Student: The target is a lipocalin-like domain-containing protein from Pedobacter: MKKTLLIIFVAIGIHAQAQNKSLDQKLIGKWKAISKIEIEKTNGEVSETEKELYKAGEKSYEFTKKNTVIISQGYGKHKEELPAFSQANKLFLGKDNKNKTPYIVSFGQGKVKLLKTETKTKKGKNIVETEEVILIQ

The starting binder is a nanobody: QVQLVESGGGLVRTGGSLRLSCAASGSILSVYPVKWYRQAPGLQREWIATIPRKGKSYYASSVEGRFTGSRENEETVYLYLNNLEPEDTAVYYCEVFDPETEEFYWGQGTQVTVSS

Co-folded model of the target and the binder:
């Protein structure tokens, strides 16, 4: 009596679809925040800038296998846990993700860049807002 | 060059309130986050608040709900201290880090003393 080994191609397909609704595996773990830079352009010209560098231990991101991110600031004295998931190279953070622009994630040389760009029109002016966060492990 | 000046400290009773000020000449406060620290006698300096130019401010859990930062003009950042407790007794400092020069700016601090 021979047992036919029926296998696996369906399971691989299901596994791939499940991963589309979770965090990118390369993000999982704890990352130190290095910098955040925010720039606003009005009609193509810089109108506002904010730059922040973080000291050692000041700020971190921990991406969990439960599709959350724990953002720790102030040397651990302030923590938030927010929903998070990935889709391709996009990272969706926070409550009510459907109404939020995702970050574009770039990996390289032991660091991650999170880049968000939002465009809107306000009182006839074109406003472009850019946020860049640099993380290292 | 640029100097930050903390002011507004003093002696208050438990439950009292104070408004601290962080002032500077020029535009340094209008570009970078302002961070508040405090140092109680014999202890290390402790971060208590970050007041960005725009958006949400963040507070240490020990002061959240009692302390509030405000940017009311380009030259001054305020920290409102409410429901003060003896454990809040410290010298309070504001700090700005300029990443282009890699320099910290802060002043001599302002003393807050909370009596029973």

Where do they meet?

Tutor: On target strands and loops rich in glutamate and lysine. The nanobody's Lys35, Arg53, Lys54 and Lys56 pair with the glutamates, while its CDR3 covers target Lys51, Leu53 and Lys55. Its Trp47 and Tyr58 rest on the stretch from target Gln73 to His78. Numbering is sequential along each chain, not an antibody scheme. All structures and binding effects here are computed predictions, not measurements.

Student: What does Lys35Tyr/Phe104Asp do to the nanobody?

Tutor: Predicted binding is greatly reduced. Originally, Lys35 in CDR1 forms salt bridges with target Glu52 and Glu58, and Phe104 in CDR3 lies against target Lys55. The variant cannot be placed reliably, so lost charge pairing is only a possible cause.

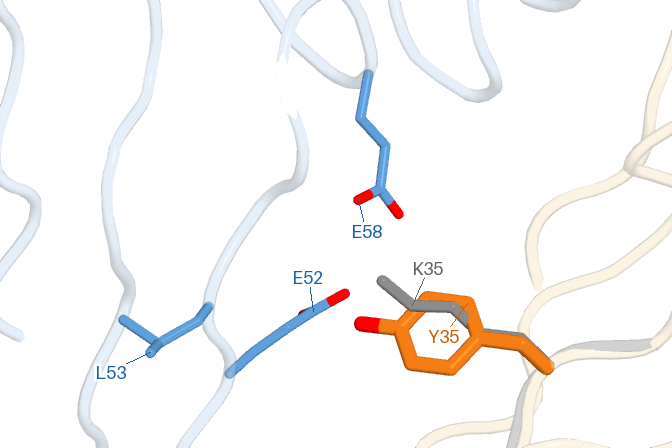
Lys35Tyr overlaid on the earlier pose near target Glu52 and Glu58, with the old side chain gray, the new orange and target residues blue. Dashes in these pictures mark polar contacts in a single prediction; only those that persist from model to model count as bonds in the text.

Student: And Pro99Arg/Glu100Pro, in CDR3?

Tutor: It ranks far worse than the start. Pro99 touches target Lys51 and Leu53, and Glu100 pairs with that lysine. No dependable pose emerges, but removing an acid and adding arginine beside a lysine plausibly causes repulsion.

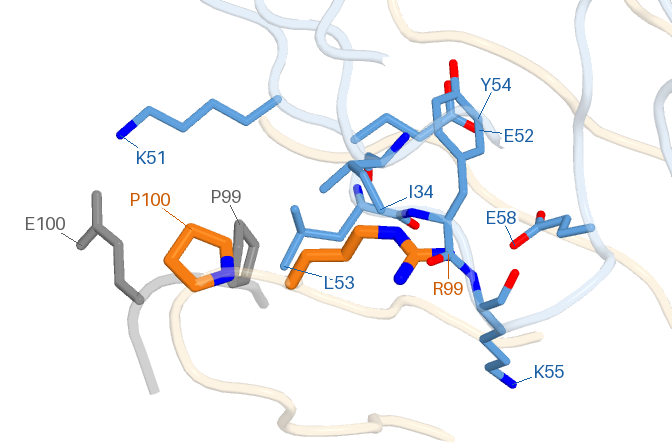
Pro99Arg/Glu100Pro overlaid on the earlier pose, near target Lys51 and Leu53.

Student: How about Glu95Ser/Phe104Thr?

Tutor: The modelled interaction gets weaker. Thr104 hydrogen-bonds to target Lys55, but Ser95 loses the salt bridge Glu95 makes to it, apparently a poor trade. Framework packing against target Tyr75 and Lys77 also thins.

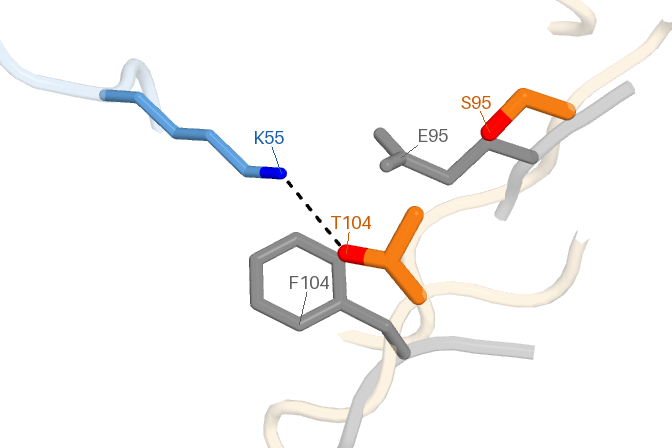
Glu95Ser/Phe104Thr beside target Lys55.

Student: What happens with Lys35His/Tyr59Ser?

Tutor: It is expected to hurt badly, and its new contacts are uncertain. Histidine, shorter and mostly neutral, probably cannot replace lysine between the target glutamates. Tyr59 in CDR2, whose backbone bonds to target His78, may also matter.

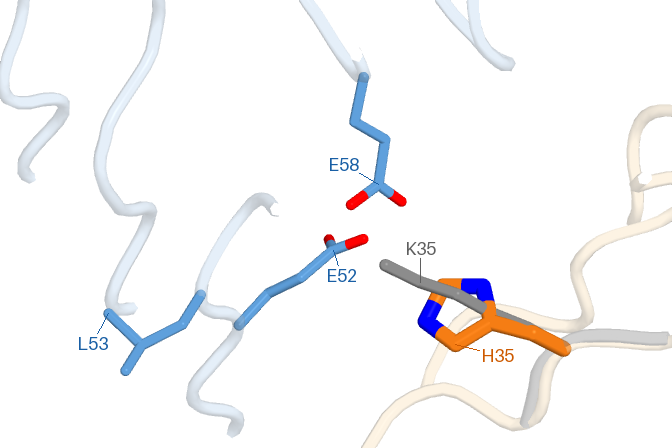
Lys35His superimposed on the earlier pose, with target Glu52 and Glu58.

Student: And Lys35Asn/Phe104Arg?

Tutor: This is predicted to destabilize the complex severely, leaving no clear pose. Asparagine lacks the charge for target Glu52 and Glu58, and arginine would face target Lys55. Either could be responsible.

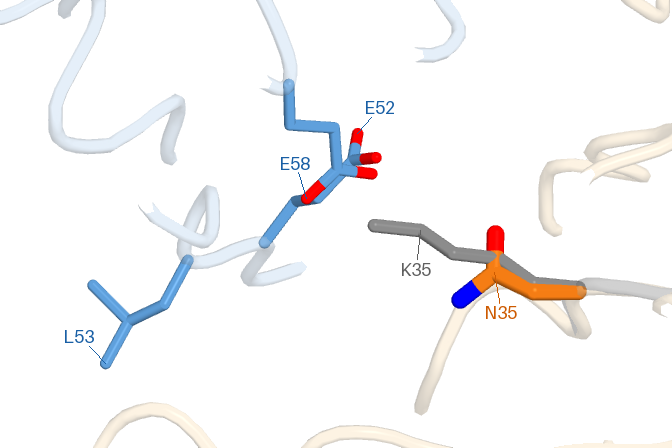
Lys35Asn on the earlier pose, near target Glu52 and Glu58.

Student: What of Lys35Asn/Lys54Tyr?

Tutor: Predicted binding falls sharply. Besides altering position 35, it removes the CDR2 lysine that pairs with target Glu40 and Glu48. Its placement is unresolved, but losing positive charge likely suits this acidic surface poorly.

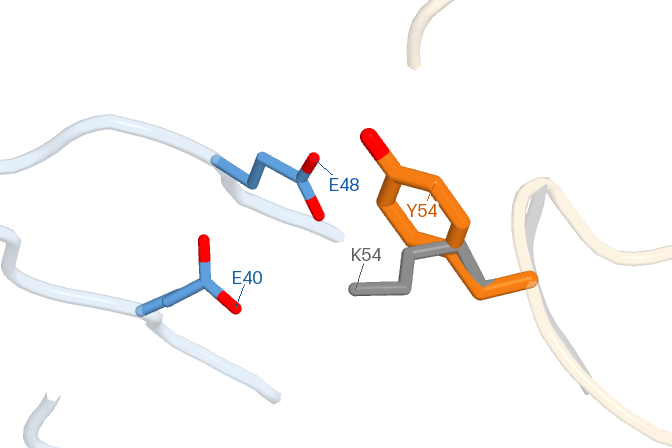
Lys54Tyr overlaid on the earlier pose, with target Glu40 and Glu48.

Student: How does Pro52Asn/Tyr58Asn fare in CDR2?

Tutor: It ranks far worse, with no trustworthy pose. Pro52 only grazes target Glu50 but may hold the loop's shape, while Tyr58 offers target Gln73 and His78 a ring that asparagine lacks.

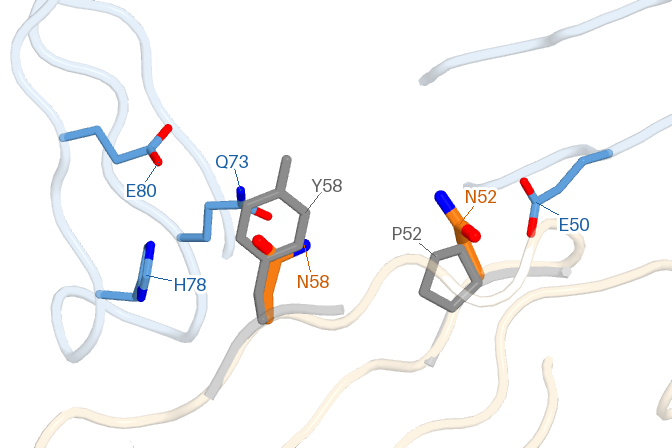
Pro52Asn/Tyr58Asn on the earlier pose, near target Glu50, Gln73 and His78.

Student: And Tyr59His alone?

Tutor: Predicted binding is reduced. The backbone hydrogen bond to target His78 survives, but binder Lys56 loses its salt bridge to target Glu80. The effect looks indirect, since position 59's own contact does not explain it.

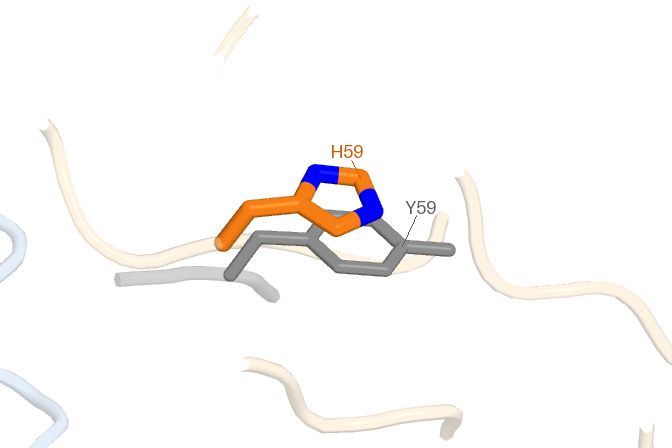
Tyr59His, with no target residue close enough to draw.

Student: What about Tyr59Val/Glu95Val?

Tutor: The modelled interaction gets much weaker, and the pose is indeterminate. Val95 cannot form a salt bridge with target Lys55, and Val59 might disturb the backbone that meets target His78.

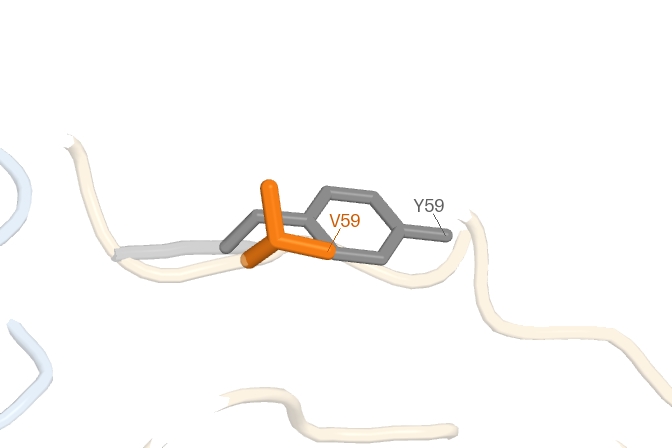
Tyr59Val on the earlier pose, with no target residue near enough to show.

Student: And Glu95Asn/Phe104Tyr?

Tutor: It ranks far worse. Both original residues contact target Lys55, and the replacements cannot be positioned reliably. Tyrosine keeps the ring, which casts suspicion on the lost charge, though the added hydroxyl could contribute.

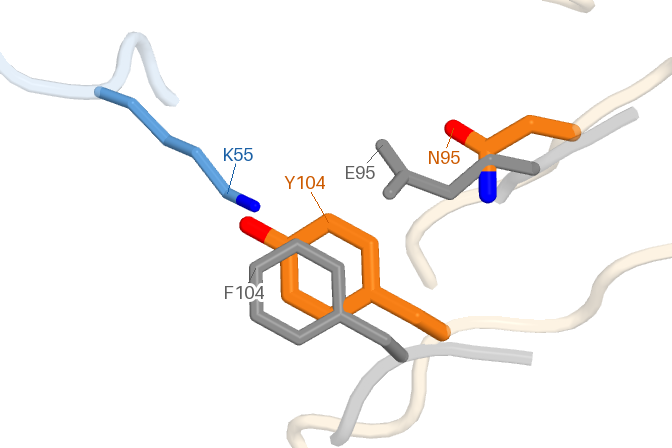
Glu95Asn/Phe104Tyr with target Lys55.

Student: What does Tyr32Arg/Glu95Gln do?

Tutor: It is expected to hurt, so the start remains the running best. Position 32 in CDR1 trades packing on target Lys51 for a hydrogen bond to its backbone. Neutral Gln95 only brushes target Lys55, and binder Arg53 loses its backbone bond to target Glu50.

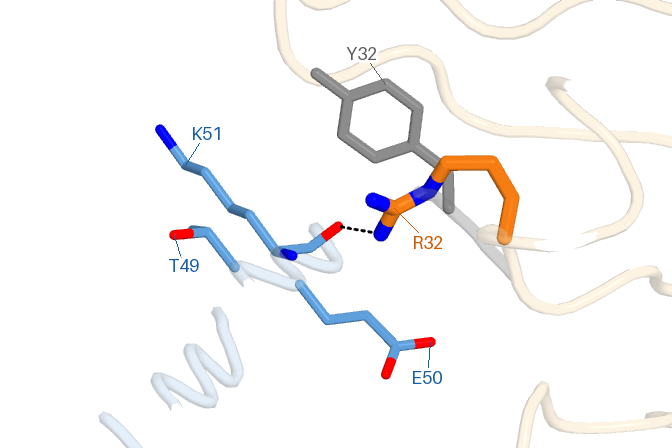
Tyr32Arg beside target Thr49, Glu50 and Lys51.

Student: How about Tyr58Trp/Pro99Asp?

Tutor: Predicted binding is improved, making this the running best. The larger Trp58 keeps target Gln73 and His78 and reaches target Glu80, which loses its pairing with binder Lys56. Asp99 gives up target Leu53 but forms a salt bridge with target Lys51, and framework Tyr37 now meets target Tyr75. Either mutation could supply the gain.

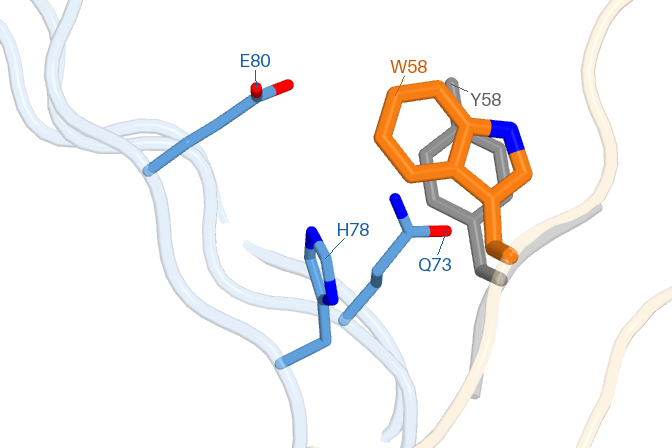
Tyr58Trp with target Gln73, His78 and Glu80.

Student: From there, what does Trp58Tyr/Phe104Leu do?

Tutor: It ranks worse than the running best. Leu104 still lies against target Lys55, but Tyr58 falls short of target Glu80, and binder Asp99 loses its salt bridge. Binder Lys56 regains its pairing and binder Val31 bonds to target Lys51's backbone, evidently without compensating. That fits a preference for tryptophan without isolating it.

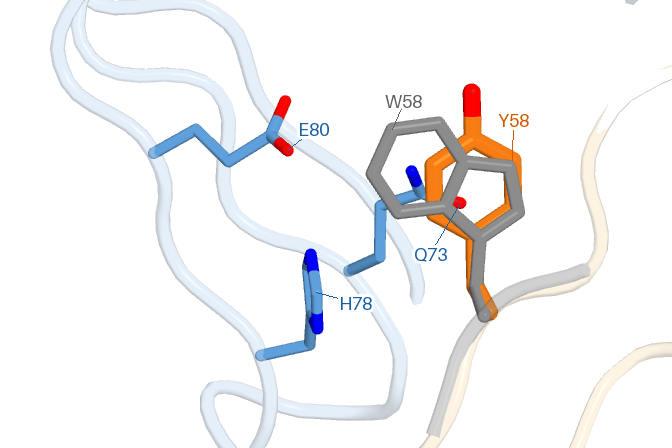
Trp58Tyr near target Gln73, His78 and Glu80.

Student: And Arg53Ala/Glu95Gly?

Tutor: It is predicted to destabilize the complex greatly, and no convincing pose remains. Arg53 pairs with target Glu48 and Glu95 with target Lys55; neither small, neutral replacement can do that.

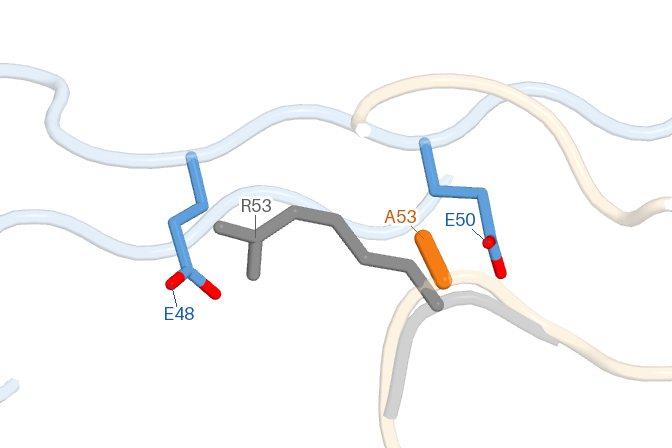
Arg53Ala overlaid on the earlier pose, beside target Glu48 and Glu50.

Student: What about Tyr32Thr alone?

Tutor: The modelled interaction gets stronger, and Thr32 joins the running best. Tyr32 by now only skims target Glu50 and Lys51, whereas threonine hydrogen-bonds to that lysine's backbone. Binder Val31 adds a backbone-to-backbone bond there, and binder Phe104 reaches target Leu53. The smaller side chain probably lets CDR1 settle against the strand.

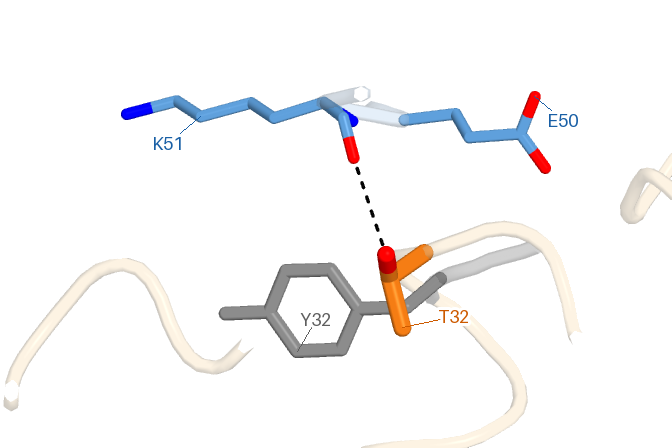
Tyr32Thr beside target Glu50 and Lys51.

Student: How does Phe97Leu/Asp99Pro fare?

Tutor: It ranks better, and both mutations carry forward. Phe97 touches target Leu53, while Leu97 lies along target Lys51, Glu52 and Leu53. The restored Pro99 packs against target Lys51 and bonds to it through the backbone. Binder Glu102 takes over the salt bridge to that lysine, which may make Asp99 dispensable.

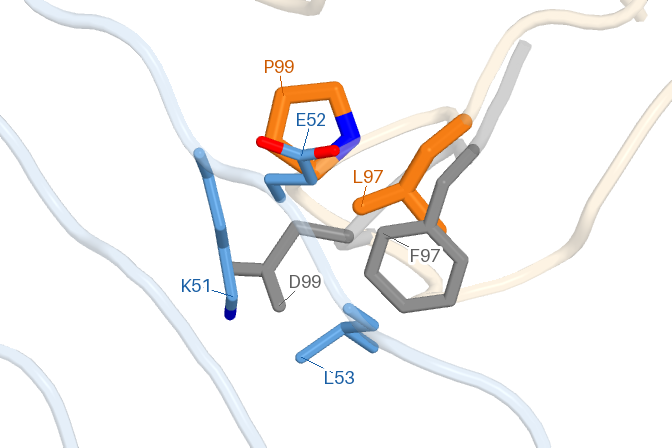
Phe97Leu/Asp99Pro with target Lys51, Glu52 and Leu53.

Student: And Lys35Tyr/Glu102Gln?

Tutor: Predicted binding drops steeply. The mutations remove the charges facing target Glu52, Glu58 and Lys51. That is a likely cause, although the variant's own contacts cannot be established.

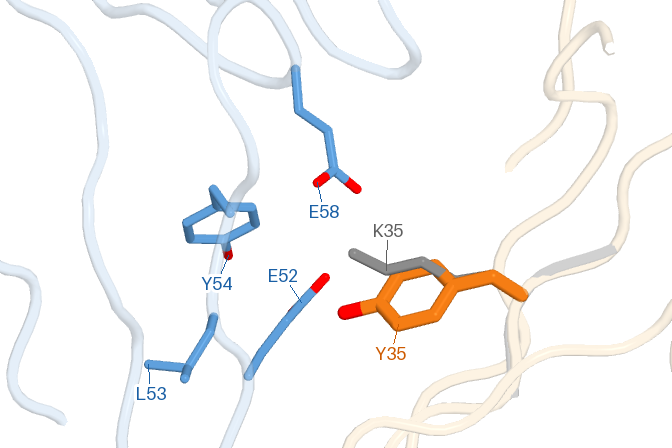
Lys35Tyr superimposed on the earlier pose, near target Glu52 and Glu58.

Student: What does Thr50Ala/Arg53Lys do in CDR2?

Tutor: Predicted binding is essentially unchanged, so the running best stays. Ala50 loses only a marginal contact with target Glu52. Lys53 keeps the salt bridge to target Glu48 and the backbone bond to target Glu50, suggesting either positive residue serves.

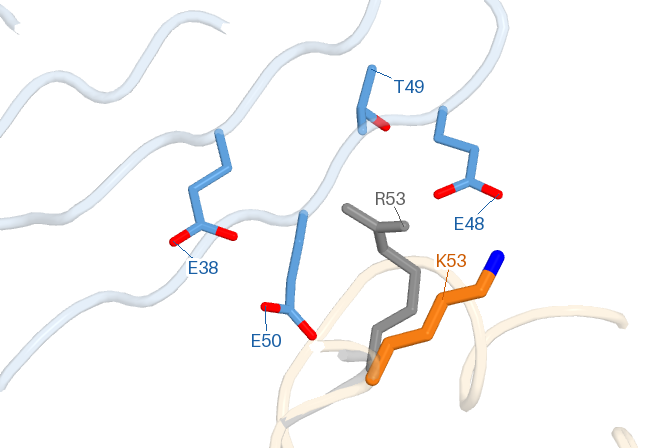
Arg53Lys near target Glu48 and Glu50.

Student: Which design is best overall?

Tutor: The one carrying Tyr32Thr/Tyr58Trp/Phe97Leu, with proline back at 99, which ranks far better than the start and has a confidently predicted interface: QVQLVESGGGLVRTGGSLRLSCAASGSILSVTPVKWYRQAPGLQREWIATIPRKGKSWYASSVEGRFTGSRENEETVYLYLNNLEPEDTAVYYCEVLDPETEEFYWGQGTQVTVSS

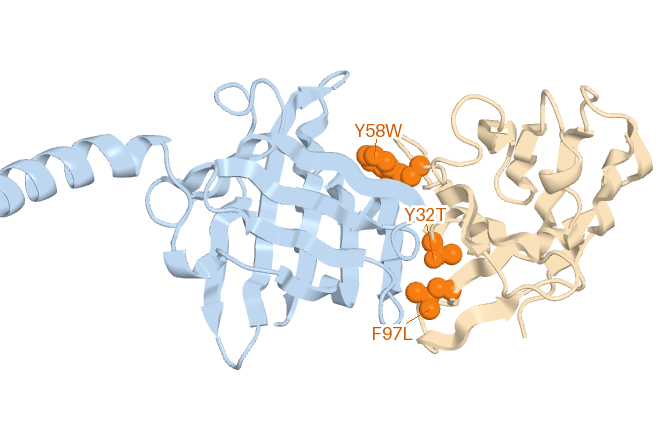
The final complex, with the target pale blue, the binder pale orange and side chains differing from the start as orange spheres.

Student: So what does this target want from a binder?

Tutor: The predictions favor matched charges: Lys35 for target Glu52 and Glu58, arginine or lysine at 53 for target Glu48, Lys54 for target Glu40 and Glu48, Glu95 for target Lys55, and Glu102 for target Lys51. They also favor a small hydrogen-bonding residue at 32, Leu97, Pro99 and Phe104 along target Lys51 to Lys55, and broad rings at 47 and 58 around target His78, with tyrosine retained at 59.

Above all, they argue against neutralizing binder positions 35 or 95. Every variant that does so ranks worse, although each also carries a second mutation.